The target was the probable chemoreceptor glutamine deamidase CheD, from an unclassified Geomicrobium.

Target sequence: MRVEQPRMLSAGMGEVVMGFNEDVLHVSSLGSCVAVCLYSNKKNIALLGHVVLPEYKSRGQEPSLSKPVKYADIAIPYMVRILTSRYNVPLSDCRAKIVGGAQMFAVLRDVEDRLQIGMRNVAVIKKMLVDLGIELVAEETGGTTGRTVRFHATTKQLTIRTKGDQLTTY

Starting binder: QRYTEEDLEELIARMEEVLNEAYEEGSESLKERLRELHPRFKAVVKELGVPIRIELEMTEDRVTVTLVPIR

The predicted pose of the binder on its target:
């Protein structure tokens, strides 16, 4: 009988966590942010990134080193490099699941299209995945409701909790 | 001031997550975080000239954040 406890690793805004085997990766309270799970189809290894904004607008400023996945266009290549270069996961074995990108404040859609941050996050993430040839296995994005997610590194299951404790598994 | 469009975007994202936490947990500390974010949001939208304002309603049982157009 094993006495080990599974680790639960949580990523805050702009953070990424990595898990193996029995680890569970967690991101809570997603509004317009997107949780990007990037994992190996063959190994029990995964990353879960809490992406905040769609594009890094470099204007002579360096992105925060403590928030390496804050911007979607930087986050996807960064996470891929970890799996492919550090852990020798072939790109053809990489898979993705994404959750989030809601629009919780309706007035922003009416006032400024560019403030539709959730839709823009999802679009950039999907474009980056397509450009890299990474299969998007599951997507629960858009809408107006907050989401909390867990990803299980061994089973590859993505469990989503919404308001009212409704659970959906992908 | 020196607020950018990105500062507003990030503040909106942060406010959404705090609101989700407040709805699920009802924690008084989460309500206080929303109270602290309110004046920052007002300052940013004023400086950037975005035609919205924020209404924040906190009662014992709920937190409501409403963004409304200016006239």
């Amino acid at each position: 009988m094993r006495v080990e406890q599974p680790r639960m690793l949580s990523a805050g805004m702009g953070e990424v966590v990595m898990g193996f085997n029995e680890d569970v990766l967690h991101v809570s309270s997603l509004g317009s942010c997107v949780a990007v799970c990037l994992y190996s189809n063959k190994k029990n290894i995964a990353l879960l990134g809490h992406v905040v904004l769609p594009e890094y607008k470099s204007r002579g400023q360096e992105p925060s080193l403590s928030k390496p996945v804050k911007y979607a266009d930087i986050a996807i290549p960064y996470m891929v490099r970890i799996l492919t270069s550090r852990y020798n996961v072939p790109l053809s074995d990489c898979r993705a699941k994404i959750v989030g990108g809601a629009q919780m404040f309706a007035v922003l859609r009416d006032v400024e299209d560019r403030l539709q941050i959730g839709m823009r996050n999802v679009a950039v993430i999907k474009k980056m995945l397509v450009d890299l040839g990474i299969e998007l296995v599951a997507e629960e994005t858009g809408g107006t409701t907050g989401r909390t997610v867990r990803f299980h590194a061994t089973t590859k299951q993505l469990t989503i909790r919404t308001k009212g404790d409704q659970l959906t598994t992908y | 001031q020196r607020y950018t469009e990105e500062d507003l975007e990030e503040l909106i994202a942060r406010m959404e997550e705090v609101l989700n936490e407040a709805y699920e947990e009802g924690s008084e500390s989460l309500k206080e975080r929303l109270r602290e974010l309110h004046p920052r949001f007002k300052a940013v939208v004023k400086e950037l000239g975005v035609p919205i304002r924020i209404e924040l309603e906190m009662t014992e049982d709920r937190v409501t954040v409403t963004l409304v157009p200016i006239r």

Nothing here was tested at the bench: every structure and every change in binding came from computation.

## Round 1: Glu5, Glu9, Glu21

Against the target, E5K, E9P and E21I made for a far worse binder in the prediction. The model could not place it reliably. In the binder's first helix, Glu5 and Glu9 had formed salt bridges with target Arg114 and Arg120. Lysine reversed one charge, and proline probably disrupted the helix.

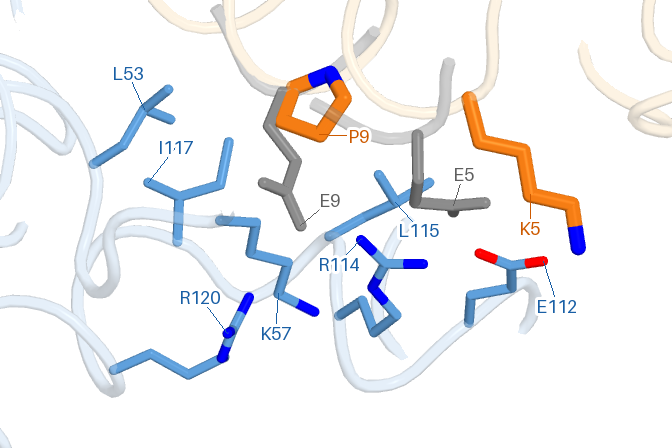
E9P and E5K near target Arg114 and Arg120, with old side chains gray, new ones orange and target residues blue. Dashes in these pictures mark polar contacts in a single prediction; some don't hold up in repeat predictions, and the text doesn't count them.

## Round 2: Ile12, Glu16, Leu19

Under I12F, E16K and L19I, predicted affinity dropped steeply, and the pose became uncertain. All three original residues had touched target Phe105, and Glu16 had also hydrogen-bonded to the side chain and backbone of target Ser32. Lysine cannot accept those bonds, which made it one suspect.

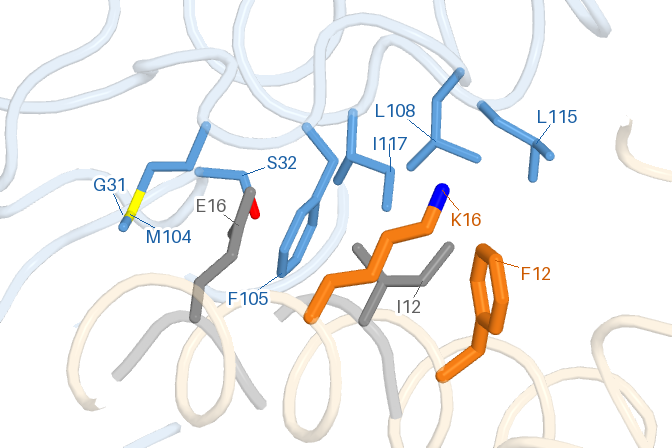
E16K and I12F, overlaid on the earlier pose, near target Ser32 and Phe105.

## Round 3: Glu5, Met15, Glu24

Basically, E5I, M15F and E24P pushed predicted binding far downward. No dependable pose emerged. The edits removed the partners of target Arg114 and Arg161, and stiffened the side chain that had rested against target Phe105.

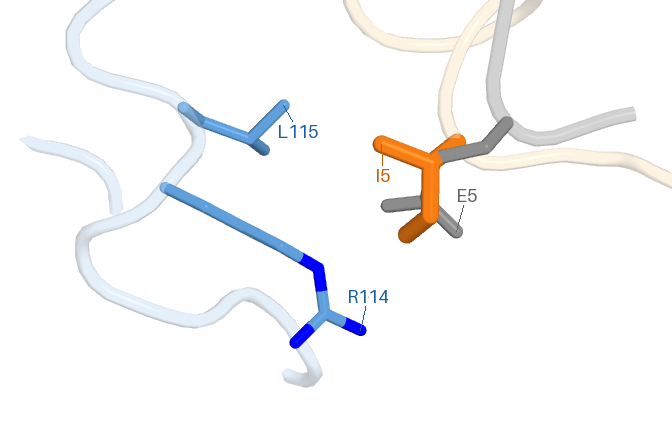
E5I beside target Arg114 and Leu115.

## Round 4: Leu8, Glu24, Leu67

With L8F, E24N and L67M, modelled binding weakened. Both new hydrophobic residues kept their predecessors' partners, but Asn24 lost the salt bridge to target Arg161. Elsewhere, binder Glu17 lost its hydrogen bond to target His50 and binder Val65 left target Phe105, suggesting a broader loosening.

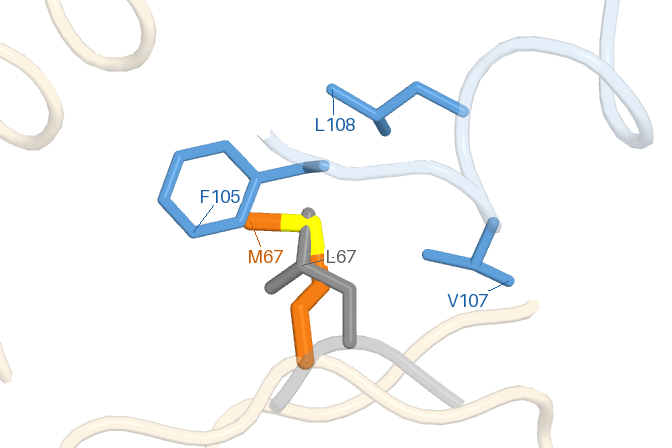
L67M against target Phe105, Val107 and Leu108.

## Round 5: Leu8, Glu16, Met58

Within the binder, L8V, E16H and M58E greatly decreased predicted affinity. His16 found hydrogen bonds to target Gln103 and Met104 but gave up those to Ser32, probably a poor trade. The shorter Val8 only grazed target Leu115, and binder position 58 stayed outside the interface.

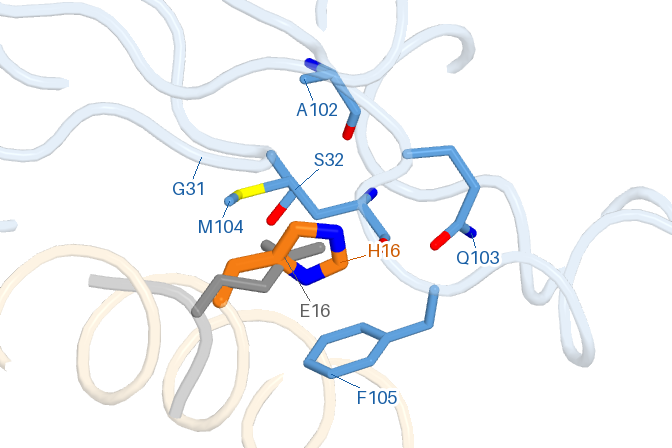
E16H among target Ser32, Gln103 and Met104.

## Round 6: Glu6, Glu9, Met15

Next came E6I, E9W and M15Q, and the binder's computed affinity fell sharply. Ile6 lost the hydrogen bond to target Tyr71 and most of the contact with Leu53. Gln15 set a polar amide against target Phe105. Trp9 reached additional target residues, evidently without compensating.

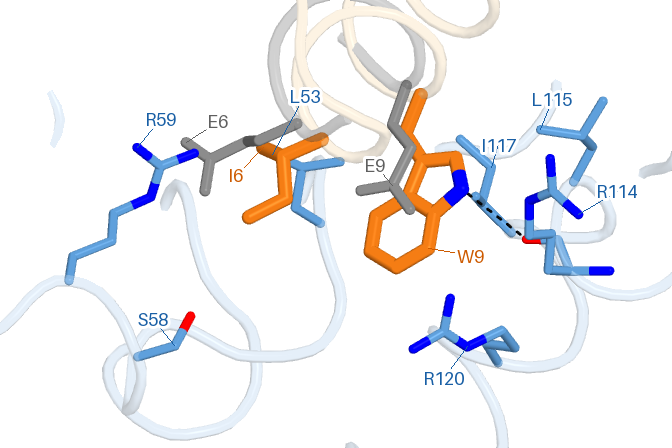
E9W and E6I near target Leu53, Ile117 and Arg120.

## Round 7: Glu6, Glu9, Val50

Against CheD, E6W, E9Q and V50Y made for a much poorer predicted binder. Trp6 left target Leu53 and Tyr71 for Lys57 and Arg59. Gln9 lost its salt bridge, although both it and the binder's loop residue Tyr50 hydrogen-bonded to target Arg114. Losing the Tyr71 bond was a plausible cost shared with the previous round.

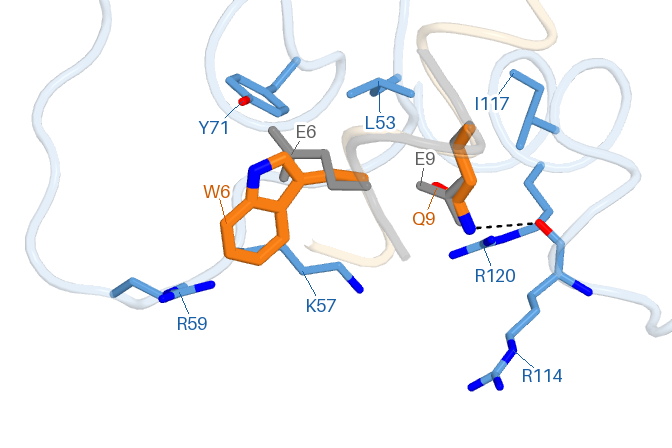
E6W and E9Q near target Arg59, Tyr71 and Arg114.

## Round 8: Glu6, Ile12, Glu17

Under E6M, I12V and E17D, expected affinity moved far downward, leaving no trustworthy pose. Methionine could not replace the polar link to target Tyr71. The other edits shortened side chains that had reached target Phe105 and His50, respectively.

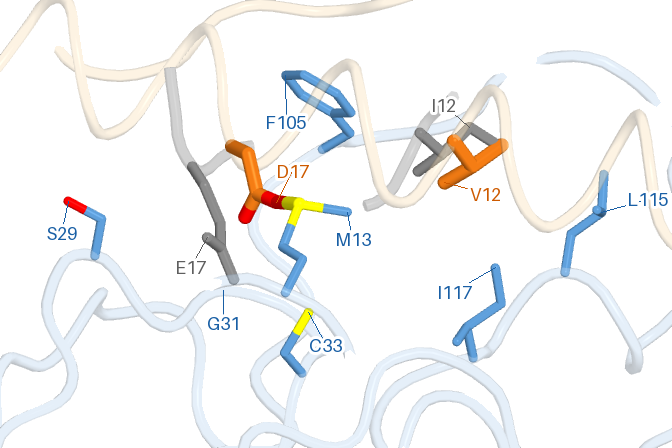
E17D and I12V near target Met13, Ser29 and Phe105.

## Round 9: Glu10, Ile12, Val68

In short, E10A, I12V and V68G drove predicted binding steeply down. Again the placement was unreliable. Alanine removed the partner of target Lys70, valine trimmed a hydrophobic contact, and glycine may have destabilized the binder's second strand.

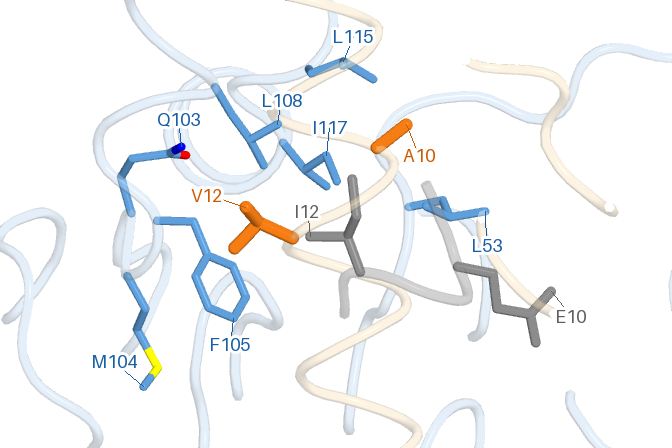
I12V and E10A, overlaid on the earlier pose, near target Leu53, Phe105 and Ile117.

## Round 10: Asn20, Leu67, Pro69

With N20R, L67W and P69F, computed binding weakened greatly. Arg20 gave up hydrogen bonds to the backbone of target Ser29 and Leu30 and stretched toward Arg147 and Arg161, possibly meeting charge repulsion. Trp67 kept its partners, Phe69 shifted from target Val107 to Val111, and binder Val65 lost target Phe105.

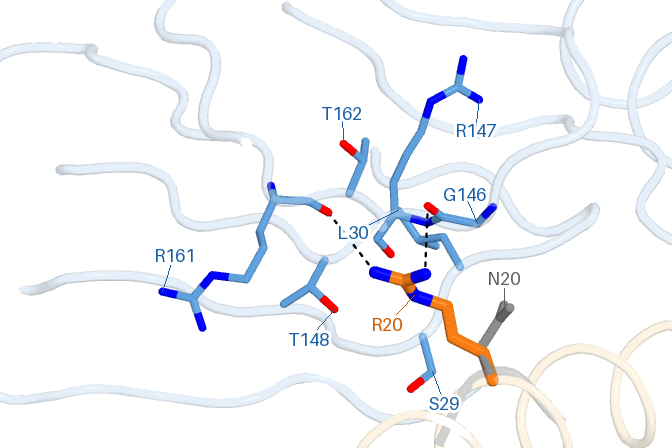
N20R near target Ser29, Arg147 and Arg161.

## Round 11: Glu17, Asn20, Val68

The E17R, N20S and V68E changes decreased the binder's predicted affinity. Arg17 lost the hydrogen bond to target His50. Ser20 still touched target Ser29 but dropped asparagine's backbone bonds, while Glu68 remained peripheral. The cost could not be assigned to any one edit.

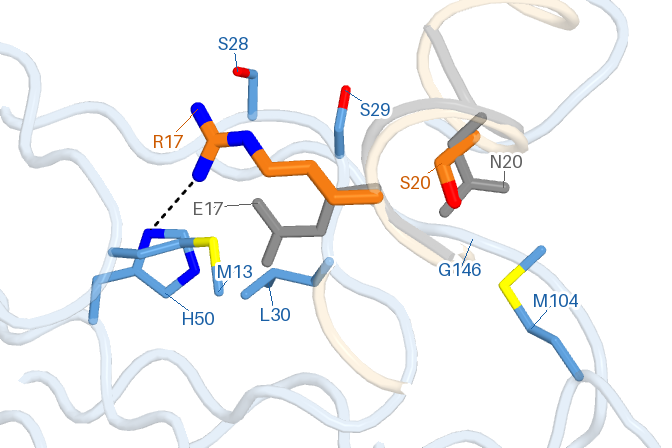
E17R and N20S near target Ser29, Leu30 and His50.

## Round 12: Glu17, Glu24, Val65

The binder was then modified through E17S, E24R and V65W, and its modelled affinity held roughly steady. The links to target His50 and Arg161 both vanished, while Trp65 stayed against target Phe105. Either those polar links were dispensable or tryptophan made up for them. The starting sequence remained the best design so far.

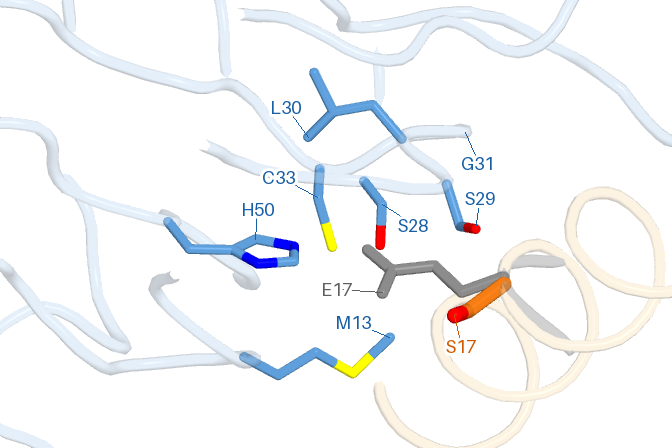
E17S near target Met13, Ser29 and His50.

## Round 13: Glu5, Glu9, Leu67

E5Q, E9A and L67Q made for a worse binder in the model. The salt bridges to target Arg114 and Arg120 disappeared. Gln67 traded contact with target Leu108 for hydrogen bonds to the backbone of Ala106 and Val107, which apparently did not repay the losses.

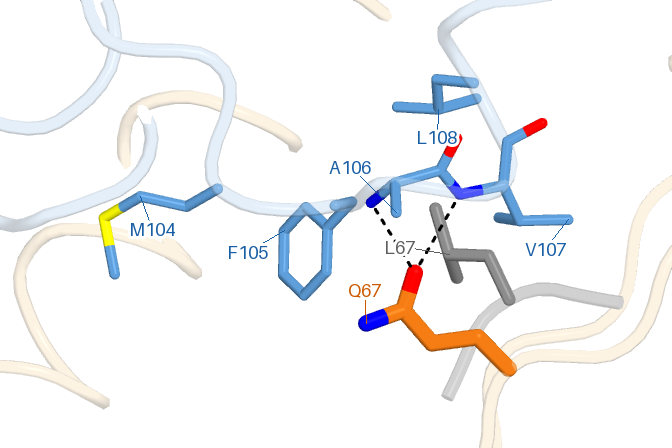
L67Q beside target Ala106, Val107 and Leu108.

## Round 14: Glu9, Glu10, Tyr23

Under E9L, E10D and Y23R, predicted affinity moved upward. Leu9 gave up the salt bridge to target Arg120 but lay against both Leu115 and Ile117, a good chemical match and a plausible source of the gain. Asp10 preserved the bridge to target Lys70, and Arg23 just brushed target Met104. All three edits were carried forward in the new best design so far.

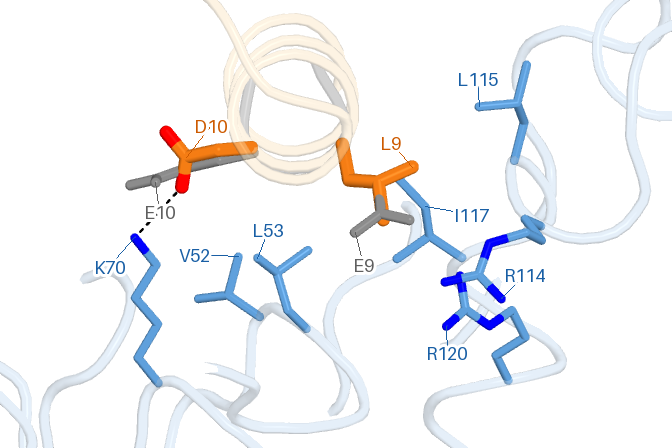
E9L and E10D near target Lys70, Leu115 and Ile117.

## Round 15: Glu6, Ile12, His38

Basically, E6D, I12F and H38Y pushed expected binding downward from that new baseline. Asp6 kept the hydrogen bond to target Tyr71, and Tyr38, in the binder's second helix, stayed clear of the target. Phe12 touched target Phe105 but lost Leu108 and Ile117, suggesting that the ring fitted less well than isoleucine.

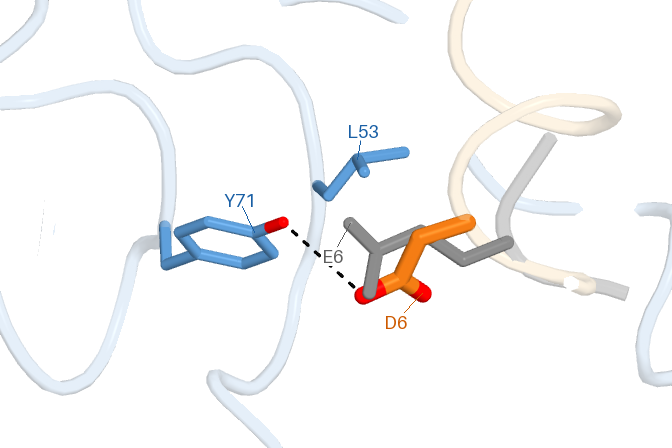
E6D beside target Leu53 and Tyr71.

## Round 16: Asn20, Glu21, Val50

With N20S, E21R and V50M, predicted binding improved. Arg21 made fuller contact with target Ser29, and the longer Met50 settled against target Leu115. Ser20 again lacked asparagine's backbone bonds, but binder Glu16 and Leu19 now engaged target Met104, perhaps using the freed space.

N20S had also appeared in round 11, with the opposite outcome, so its surroundings seemed to matter. These three edits joined the best design so far.

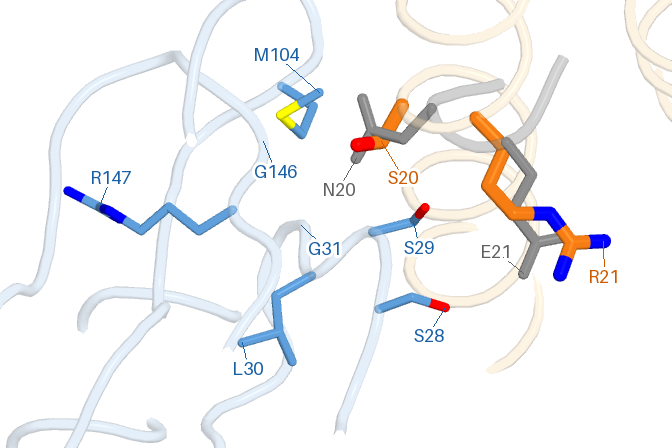
N20S and E21R near target Ser29 and Met104.

## Round 17: Leu8, Leu9, Val65

L8K, L9I and V65I greatly decreased the binder's computed affinity, and no clear pose remained. Lysine brought positive charge near target Leu115 and Arg114, while isoleucine reshaped the side chain that had touched Leu115 and Ile117. Binder Val65 had contacted target Phe105 and paired backbones with Ala106. Without a pose, the cause stayed open.

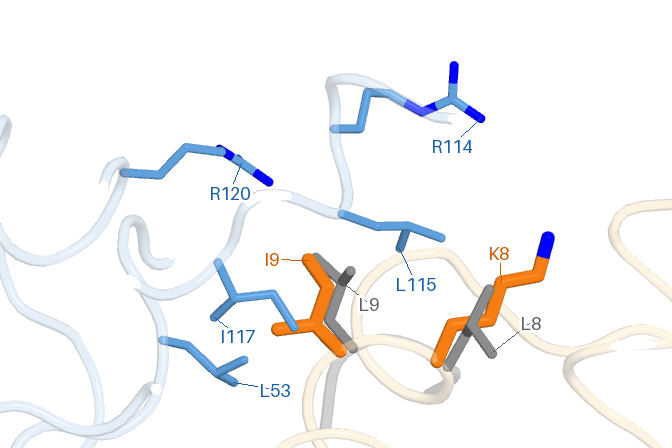
L9I and L8K near target Arg114, Leu115 and Ile117.

## Round 18: Leu19, Arg21, Glu24

Through L19D, R21K and E24Q, the binder's predicted affinity fell steeply. Asp19 lost target Met104 and placed a charge against Phe105, probably the main penalty. Lys21 kept target Ser29, and Gln24 swapped the Arg161 salt bridge for a hydrogen bond to target Thr148. The backbone bond between binder Val65 and target Ala106 also disappeared.

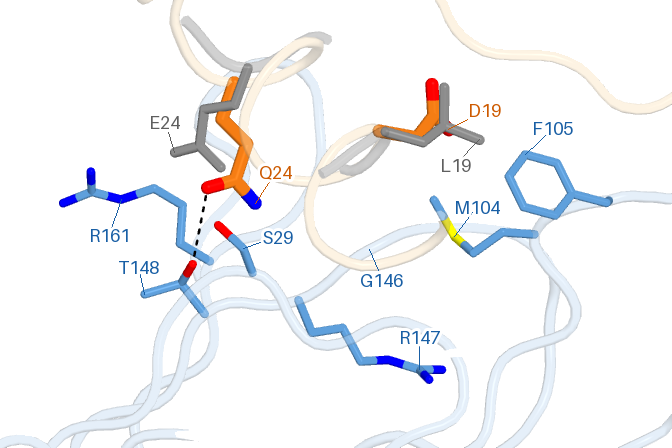
E24Q and L19D near target Phe105, Thr148 and Arg161.

## What the predictions favored

The best design overall came from round 16 and carried E9L, E10D, N20S, E21R, Y23R and V50M. It was predicted to bind far better than the start, with a confidently modelled interface.

Final binder: QRYTEEDLLDLIARMEEVLSRAREEGSESLKERLRELHPRFKAVVKELGMPIRIELEMTEDRVTVTLVPIR

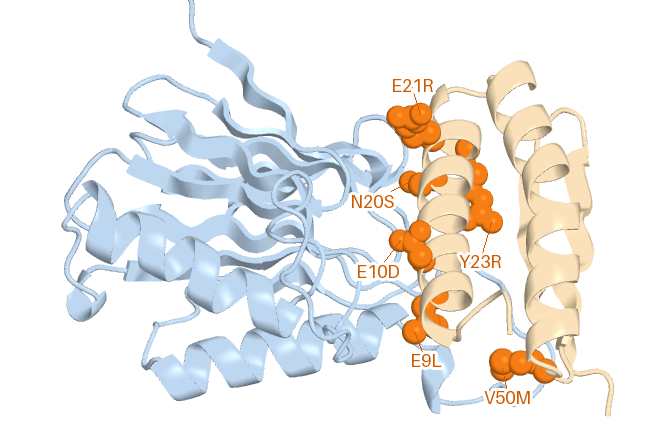
The final complex, with the target pale blue, the binder pale orange and the changed side chains as orange spheres.

Because edits always came in threes, each preference was an inference. Above all, the predictions favored a hydrophobic helix face: binder Ile12, Met15 and Leu19 around target Phe105, with Leu9 and Met50 at target Leu115. Binder Val65 and Leu67 added backbone hydrogen bonds to target Ala106.

Around that core, they favored acidic binder residues: Glu16 for target Ser32 and Met104, Glu6 for Tyr71 and Arg59, Glu5 for Arg114, and glutamate or aspartate at position 10 for Lys70. A small residue at binder position 20 with arginine at 21 suited target Ser29, while positions 17 and 24 looked more negotiable.

They disfavored proline in the first helix, polar residues at binder positions 15 and 19, resizing Ile12, and replacing Glu16 or Glu6. Extra bulk or new hydrogen bonds often failed to help; this target seemed to want well-fitted hydrophobic side chains with acidic partners around them.